Minibinder design against the KH-like domain of GTPase Der

The target is the KH-like domain of GTPase Der from Ureaplasma urealyticum serovar 10.

Target sequence: RKVATSLLNDVVIKANAFQEPPPFKGGRISISYVVQVQSQIPTFVLKCNNPKFLHFSYARYIENEIRKAFGFDSVPITLYWQDKN

Starting binder: MSLKEKIIEKLEEKLDEMSPEDREELIEAIKVLKEDIDYEKLIEEAAKFGIAMHSYKLDNGIKIILGLDDDGEVHVEIRDADDVLLAVIEFKVD

Predicted complex (target, then binder):
């Protein structure tokens, strides 16, 4: 199921503002934007600075916010975190 | 030892530490991780994007989160329907 890109970004940016990424391995990840890619299951690419500083607990938080906003509670989801640079 | 074999080995170690009631839920999650995951695709995705994270929710509400990055860091997290942590393993593959 495809979601509108503007709504997807609103959800992720708002979630990020509410709970910022913790520092991890000496730095902080910074999320720039999210896109949905075509796939059999809901699949999202988070474009970010310094993905090496992503803690999995924060990735889980972002995943849960996407699930709540779009009703993906009972389906598999895939997230990719990709350096925008 | 393959990524799959190492994940299963570590989860079976956690299983031995659990009460009998909690074991049934973890056994079911281990079965999914043995039978329903394409680990070669996960490795390819982590290499392509940097970090790949697959999240599954079973019919009984058990949740499985499987993550891999391009540096070989692995995260597996299993929770029950109430979001209570049943197991977490983290390790790096060669």
């Amino acid at each position: 199921r495809k979601v509108a890109t503007s709504l997807l970004n609103d959800v992720v940016i708002k979630a990020n503002a509410f709970q910022e990424p913790p520092p991890f391995k000496g730095g902080r990840i910074s999320i720039s934007y999210v896109v949905q890619v075509q796939s059999q299951i809901p699949t999202f690419v988070l474009k970010c600075n310094n993905p090496k500083f992503l803690h999995f607990s924060y990735a889980r938080y972002i995943e849960n916010e996407i699930r709540k906003a779009f009703g993906f509670d009972s389906v598999p989801i895939t997230l990719y975190w990709q350096d925008k640079n | 030892m393959s990524l799959k074999e190492k994940i299963i080995e570590k989860l079976e170690e956690k299983l031995d530490e659990m009460s009998p009631e909690d074991r049934e839920e973890l056994i079911e999650a281990i079965k999914v991780l043995k039978e329903d995951i394409d680990y070669e695709k996960l490795i390819e995705e982590a290499a392509k994007f940097g970090i790949a994270m697959h999240s599954y929710k079973l019919d009984n509400g058990i949740k499985i989160i499987l993550g891999l990055d391009d540096d070989g860091e692995v995260h597996v997290e299993i929770r029950d329907a109430d979001d209570v942590l049943l197991a977490v393993i983290e390790f790096k593959v060669d």

Every structure and every effect on binding described here is computed, not measured.

1. A52G/K57L is predicted to be equivalent to the starting design, which remains the reference. Binder A52 rests against target Y80, which glycine only grazes, and position 57 trades contact with target D73 for S74. Nearby, binder M53 and H54 add contacts while F49 loses target V45 and Q82, so gains and losses may cancel.

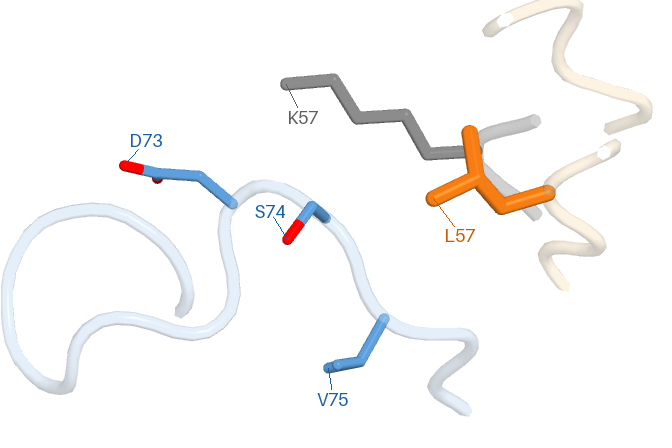
K57L beside target D73, S74 and V75, with the old side chain gray, the new one orange and target residues blue. The close-ups each come from a single predicted structure, whose polar contacts are dashed; the description keeps to bonds found in a majority of the models.

2. Under I65L/E77K, predicted binding is severely impaired. In the reference, binder I65 on the second strand lies against target R60, and binder E77 on the third forms a salt bridge with it. The variant cannot be placed reliably on the target. A lysine facing that arginine is a plausible cause, though this round does not separate the swaps.

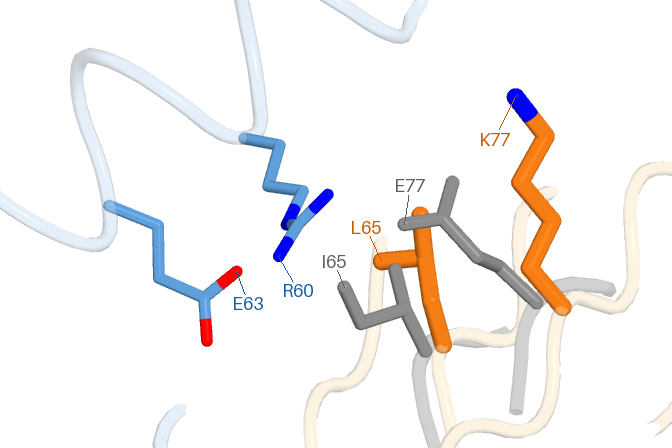
I65L/E77K with target R60 and E63.

3. It would seem that E77F leaves predicted affinity far lower, and the complex has no dependable arrangement. Phenylalanine cannot replace the salt bridge to target R60. Since this swap stands alone, it suggests that binder position 77 needs its negative charge, has little room for a ring, or both.

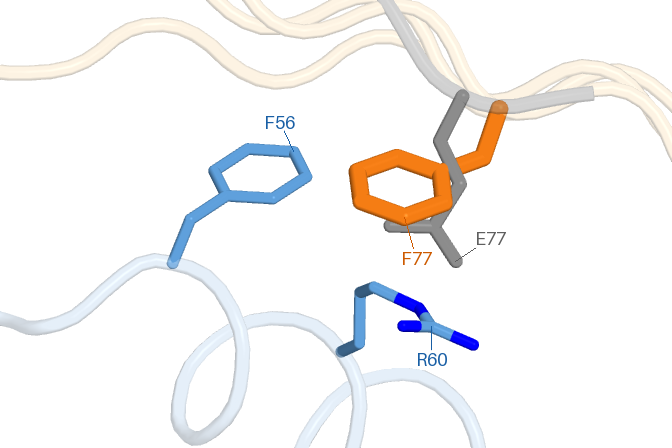
E77F with target F56 and R60.

4. Carrying E45D, the binder is expected to bind worse than the reference. From the binder's third helix, either acid touches target Y80 and hydrogen bonds to it. Aspartate is one carbon shorter, but the unchanged contacts do not explain the loss.

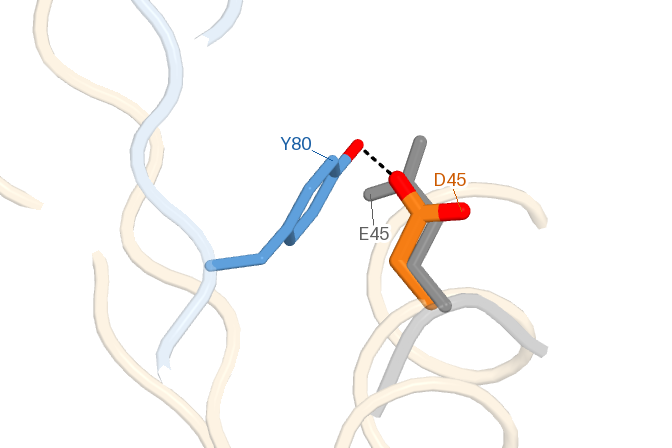
E45D with target Y80.

5. The binder with K57E is a stronger predicted hit and becomes the reference. This first-strand position moves from target D73 to S74. Leucine makes the same move in round 1, alongside A52G, without a gain, so the benefit may come from placing a negative charge near target R67.

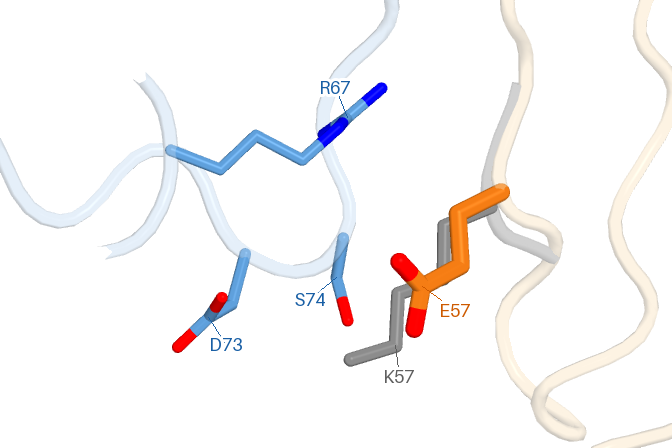
K57E with target R67, D73 and S74.

6. Set against the reference, F49Q is computed to be far worse. Binder F49, on the third helix, sits against target V45, Y80 and Q82. Glutamine keeps the latter two but loses V45, and binder E45 loses its hydrogen bond to target Y80. A new bond from binder S55 to target R67 does not compensate. This patch probably needs the ring's nonpolar surface.

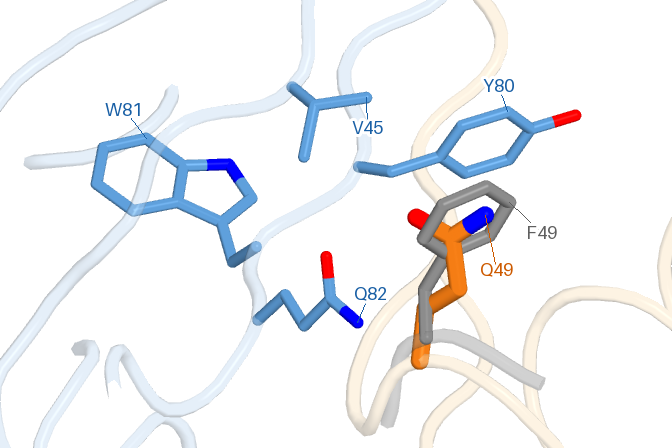
F49Q with target V45, Y80, W81 and Q82.

7. Modelled binding under E45K/I51V is improved, and both swaps carry forward. Binder K45 still leans on target Y80, without the hydrogen bond. On the first strand, V51 keeps isoleucine's contacts with target P51, L54 and W81, including the backbone bond to W81. Binder S55 gains a backbone hydrogen bond to target R67, while binder E57 comes near the like charge of target D73. These shifts do not clearly explain the gain, and neither swap can be credited alone.

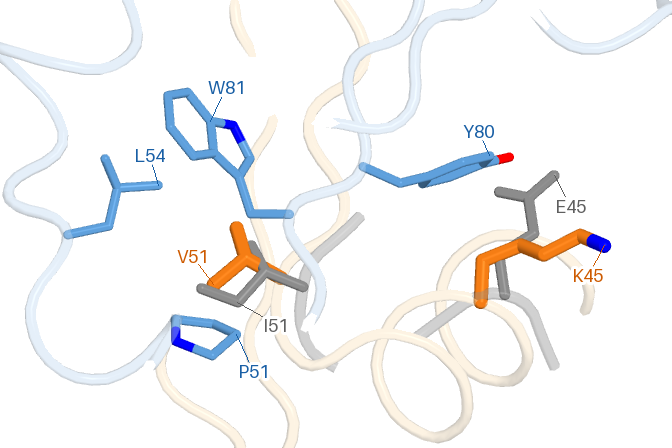
E45K/I51V with target P51, L54, Y80 and W81.

8. K48R/D59Y appears to leave predicted affinity where it was, and the reference stays. Either base at binder helix position 48 only brushes target Q82. Binder loop residue D59 skims target S74, and tyrosine finds no lasting partner. Both positions seem too peripheral for these swaps to matter.

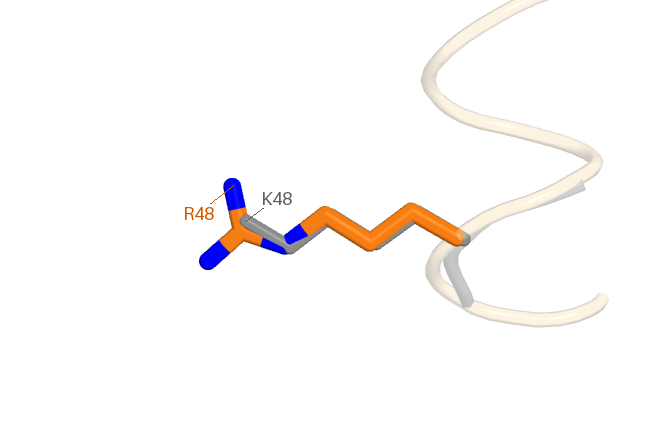
K48R, with no target residue close enough to draw.

9. Carrying S55A, the binder is predicted to bind better than the reference and replaces it. This first-strand residue gives up its side-chain hydrogen bonds to target E63 and R67, but still touches E63 and keeps its backbone bonds to target R67 and I77. Binder V51 also reaches target F56. One reading is that the hydroxyl's bonds do not repay the cost of removing it from water.

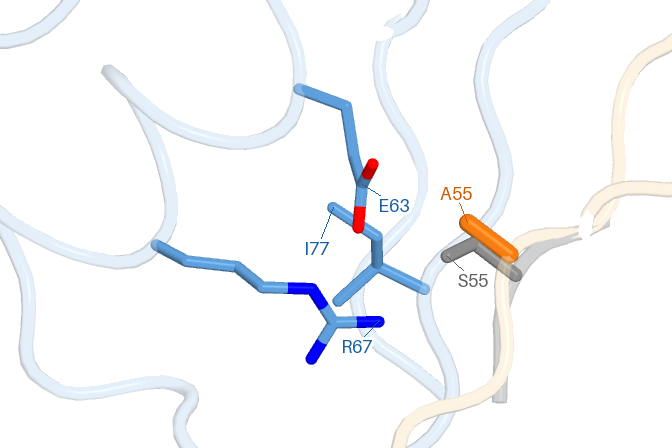
S55A with target E63, R67 and I77.

10. The binder with F49Q, now made on the updated reference, is a far weaker predicted hit. The ring that covers target V45, Y80 and Q82 is gone, and no trustworthy complex emerges. The swaps adopted since round 6 evidently do not make binder F49 dispensable.

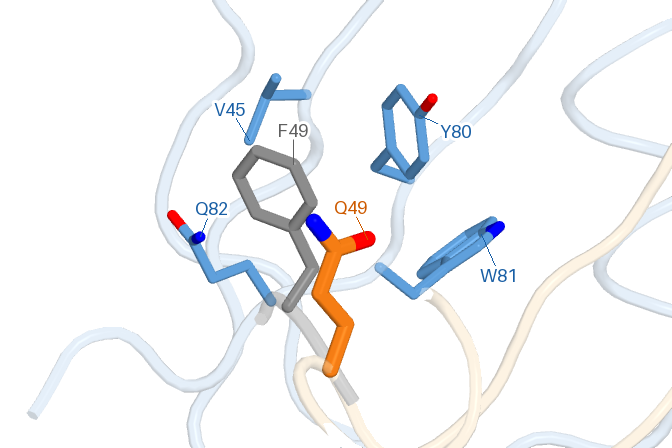
F49Q beside target V45, Y80, W81 and Q82.

11. F49W/V51I is computed to be far worse than the reference, with a placement too uncertain to read contacts from. The swaps alter the residues covering target V45 and Y80 and the patch around target L54 and W81. Isoleucine fits at binder position 51 in earlier designs, so suspicion falls on tryptophan's bulk, although F49W is not tested alone.

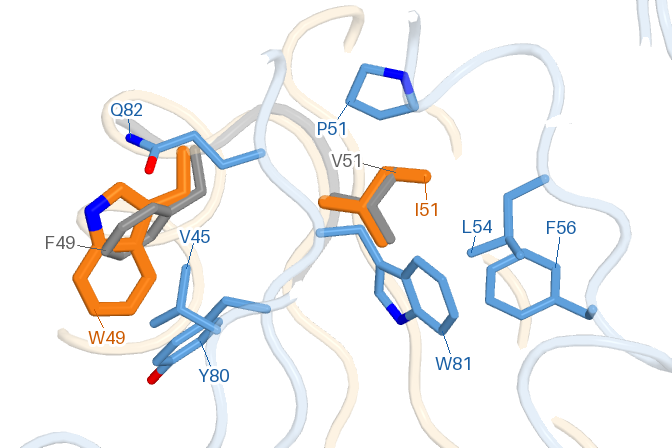
F49W/V51I with target V45, P51, L54, F56, Y80, W81 and Q82.

12. Predicted binding under E77D is preserved, and the swap is not adopted. The shorter acid keeps the salt bridge to target R60. Binder D77 and I65 now touch target F56, while binder V51 and M53 lose it. Read with rounds 2 and 3, this suggests that charge matters more here than exact length.

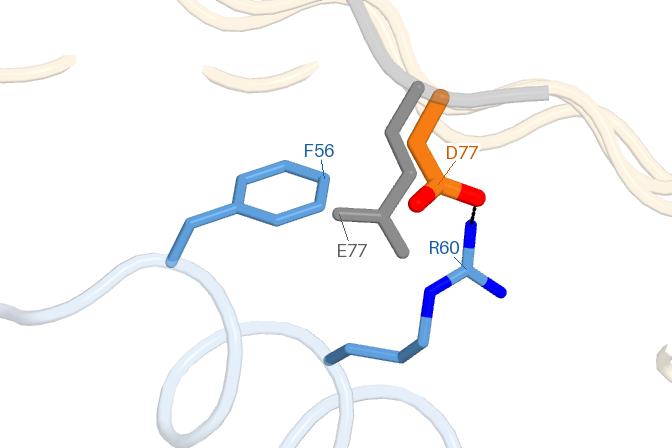
E77D with target F56 and R60.

13. It would seem that L58M/G67D leaves modelled affinity lower. Binder position 58 hardly reaches target S74 either way. On the second strand, D67 presses against target F56, which glycine scarcely meets. Binder I65 and E77 also gain that ring, but binder V51 and M53 lose it, and H54 loses its packing against target T78. Crowding a charge against an aromatic surface may be the cost.

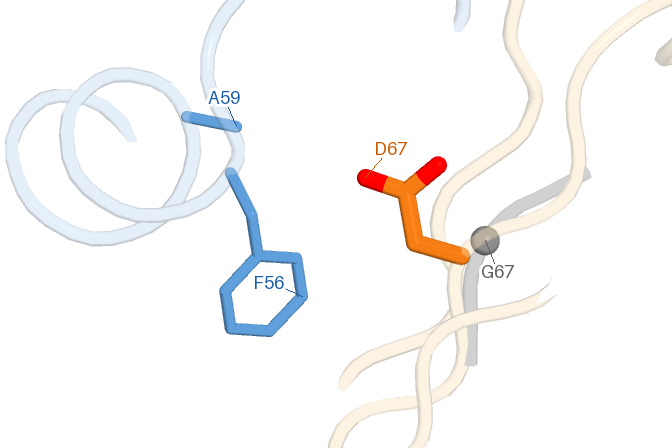
G67D with target F56 and A59.

14. Carrying A55G, the binder is expected to bind like the reference, which keeps alanine. Glycine loses the contact with target E63 but retains the backbone hydrogen bonds to target R67 and I77. The position seems to work mainly through its backbone.

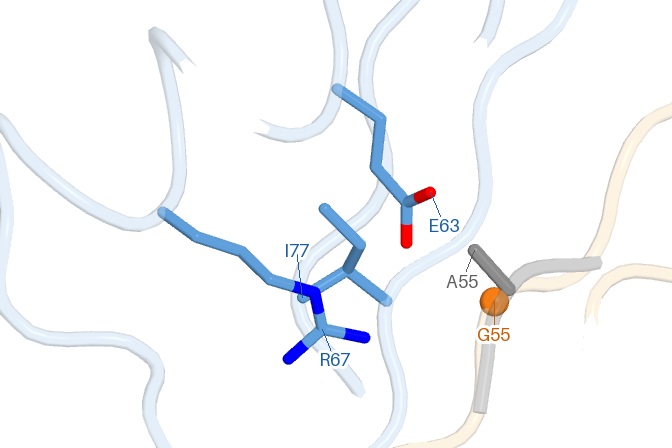
A55G with target E63, R67 and I77.

15. The binder with V51D/A55G is a much weaker predicted hit, with no reliable bound arrangement. A55G alone is neutral, which points to V51D. Binder V51 nestles among target P51, L54, F56 and W81, where a carboxylate would probably shed water without finding a countercharge.

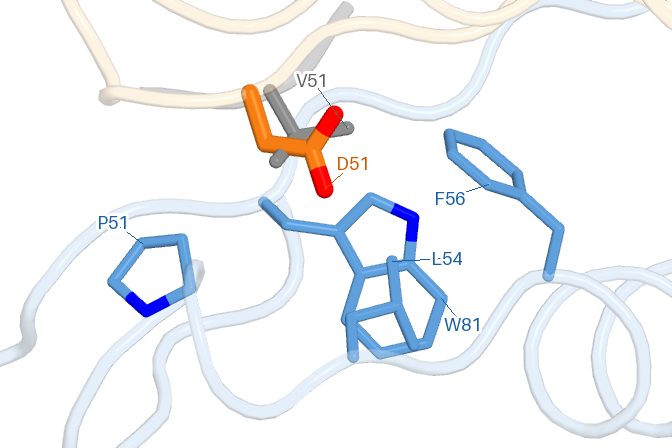
V51D, laid onto the earlier design's pose, with target P51, L54, F56 and W81.

16. Against the reference, E73K is computed to be equivalent and is not kept. Binder E73, on the third strand, forms a salt bridge with target K25 in the starting design but has only a glancing contact in the reference. Lysine puts like charges close together at no evident cost, suggesting that this pairing matters little.

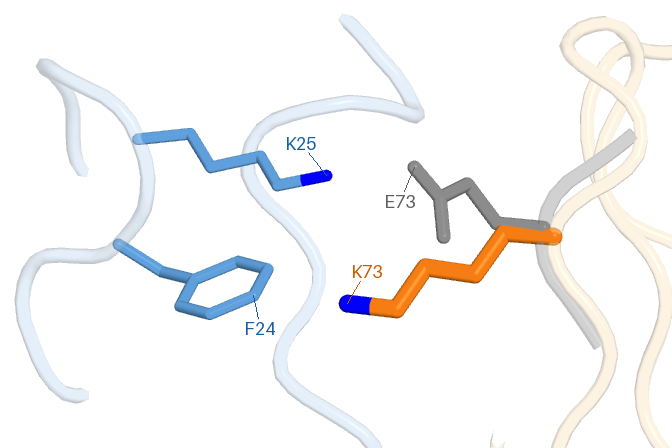
E73K with target F24 and K25.

17. Under A55F/G67I, modelled binding is greatly impaired. Binder F55 adds packing against target I77 and L79 but loses the backbone bond to target R67. Binder I67 meets target F56, which binder V51 and M53 lose, and M53 also exchanges target E63 for W81. Added bulk seems to disturb the fit, though either swap could be responsible.

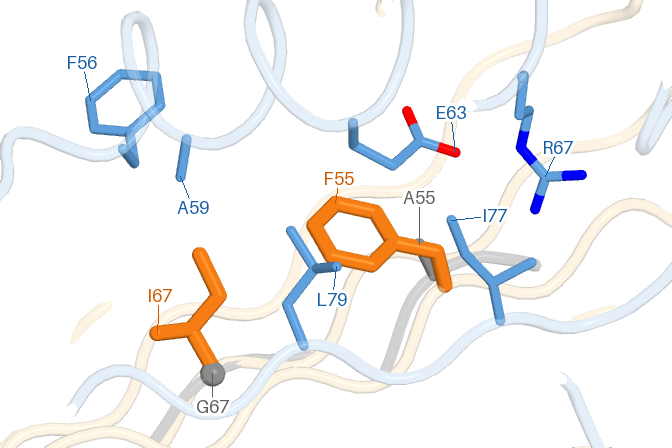
A55F/G67I with target F56, A59, E63, R67, I77 and L79.

18. E57A/E77K appears to leave predicted affinity far lower. In the reference, binder E57 forms a salt bridge with target R67 and a hydrogen bond to the backbone of target S74, and alanine makes neither. Binder K77 loses the bridge to target R60 and has no steady contact. Losing both arginine pairings likely explains the drop, in unknown shares.

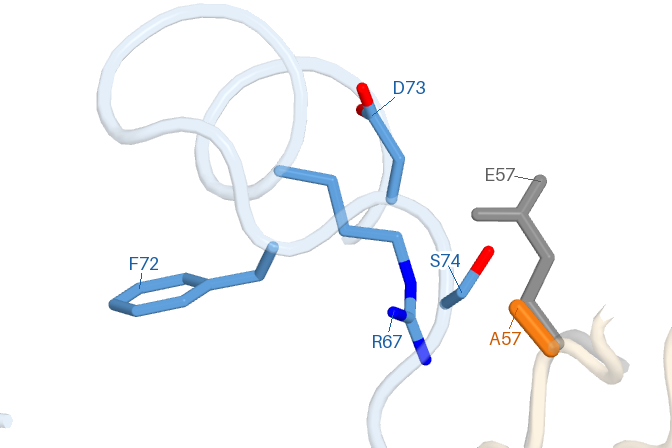
E57A with target R67, F72, D73 and S74.

The best design is the reference from round 9. It carries E45K/I51V/S55A/K57E, has a confidently modelled interface, and is predicted to bind far better than the start.

Final binder: MSLKEKIIEKLEEKLDEMSPEDREELIEAIKVLKEDIDYEKLIEKAAKFGVAMHAYELDNGIKIILGLDDDGEVHVEIRDADDVLLAVIEFKVD

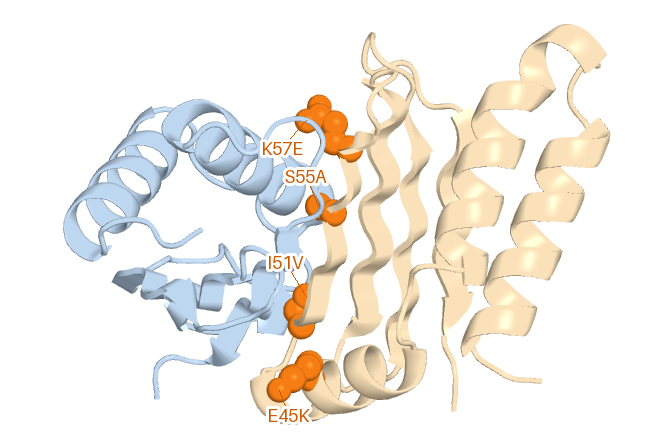
The whole final complex, with the target pale blue, the binder pale orange and side chains that differ from the start as orange spheres.

The predictions favor a binder whose first strand pairs with the target's sheet, through backbone hydrogen bonds from binder positions 51, 53 and 55 to target W81, L79 and I77. Nonpolar side chains flank that pairing: phenylalanine at binder 49 over target V45 and Y80, and a branched residue such as valine at binder 51 against target P51, L54, F56 and W81. Binder M53 also packs broadly but is never varied. Binder position 55 does best with alanine or glycine, and lysine at 45 is supported only together with V51.

They also favor acids facing the target's arginines: glutamate at binder 57 for R67, and glutamate or aspartate at binder 77 for R60. On the binder, they argue against removing the acid at 77, replacing F49 with glutamine, and putting aspartate at 45 or 51. Tryptophan at 49, phenylalanine at 55, and aspartate or isoleucine in place of G67 also look best avoided, though that evidence comes only from paired swaps.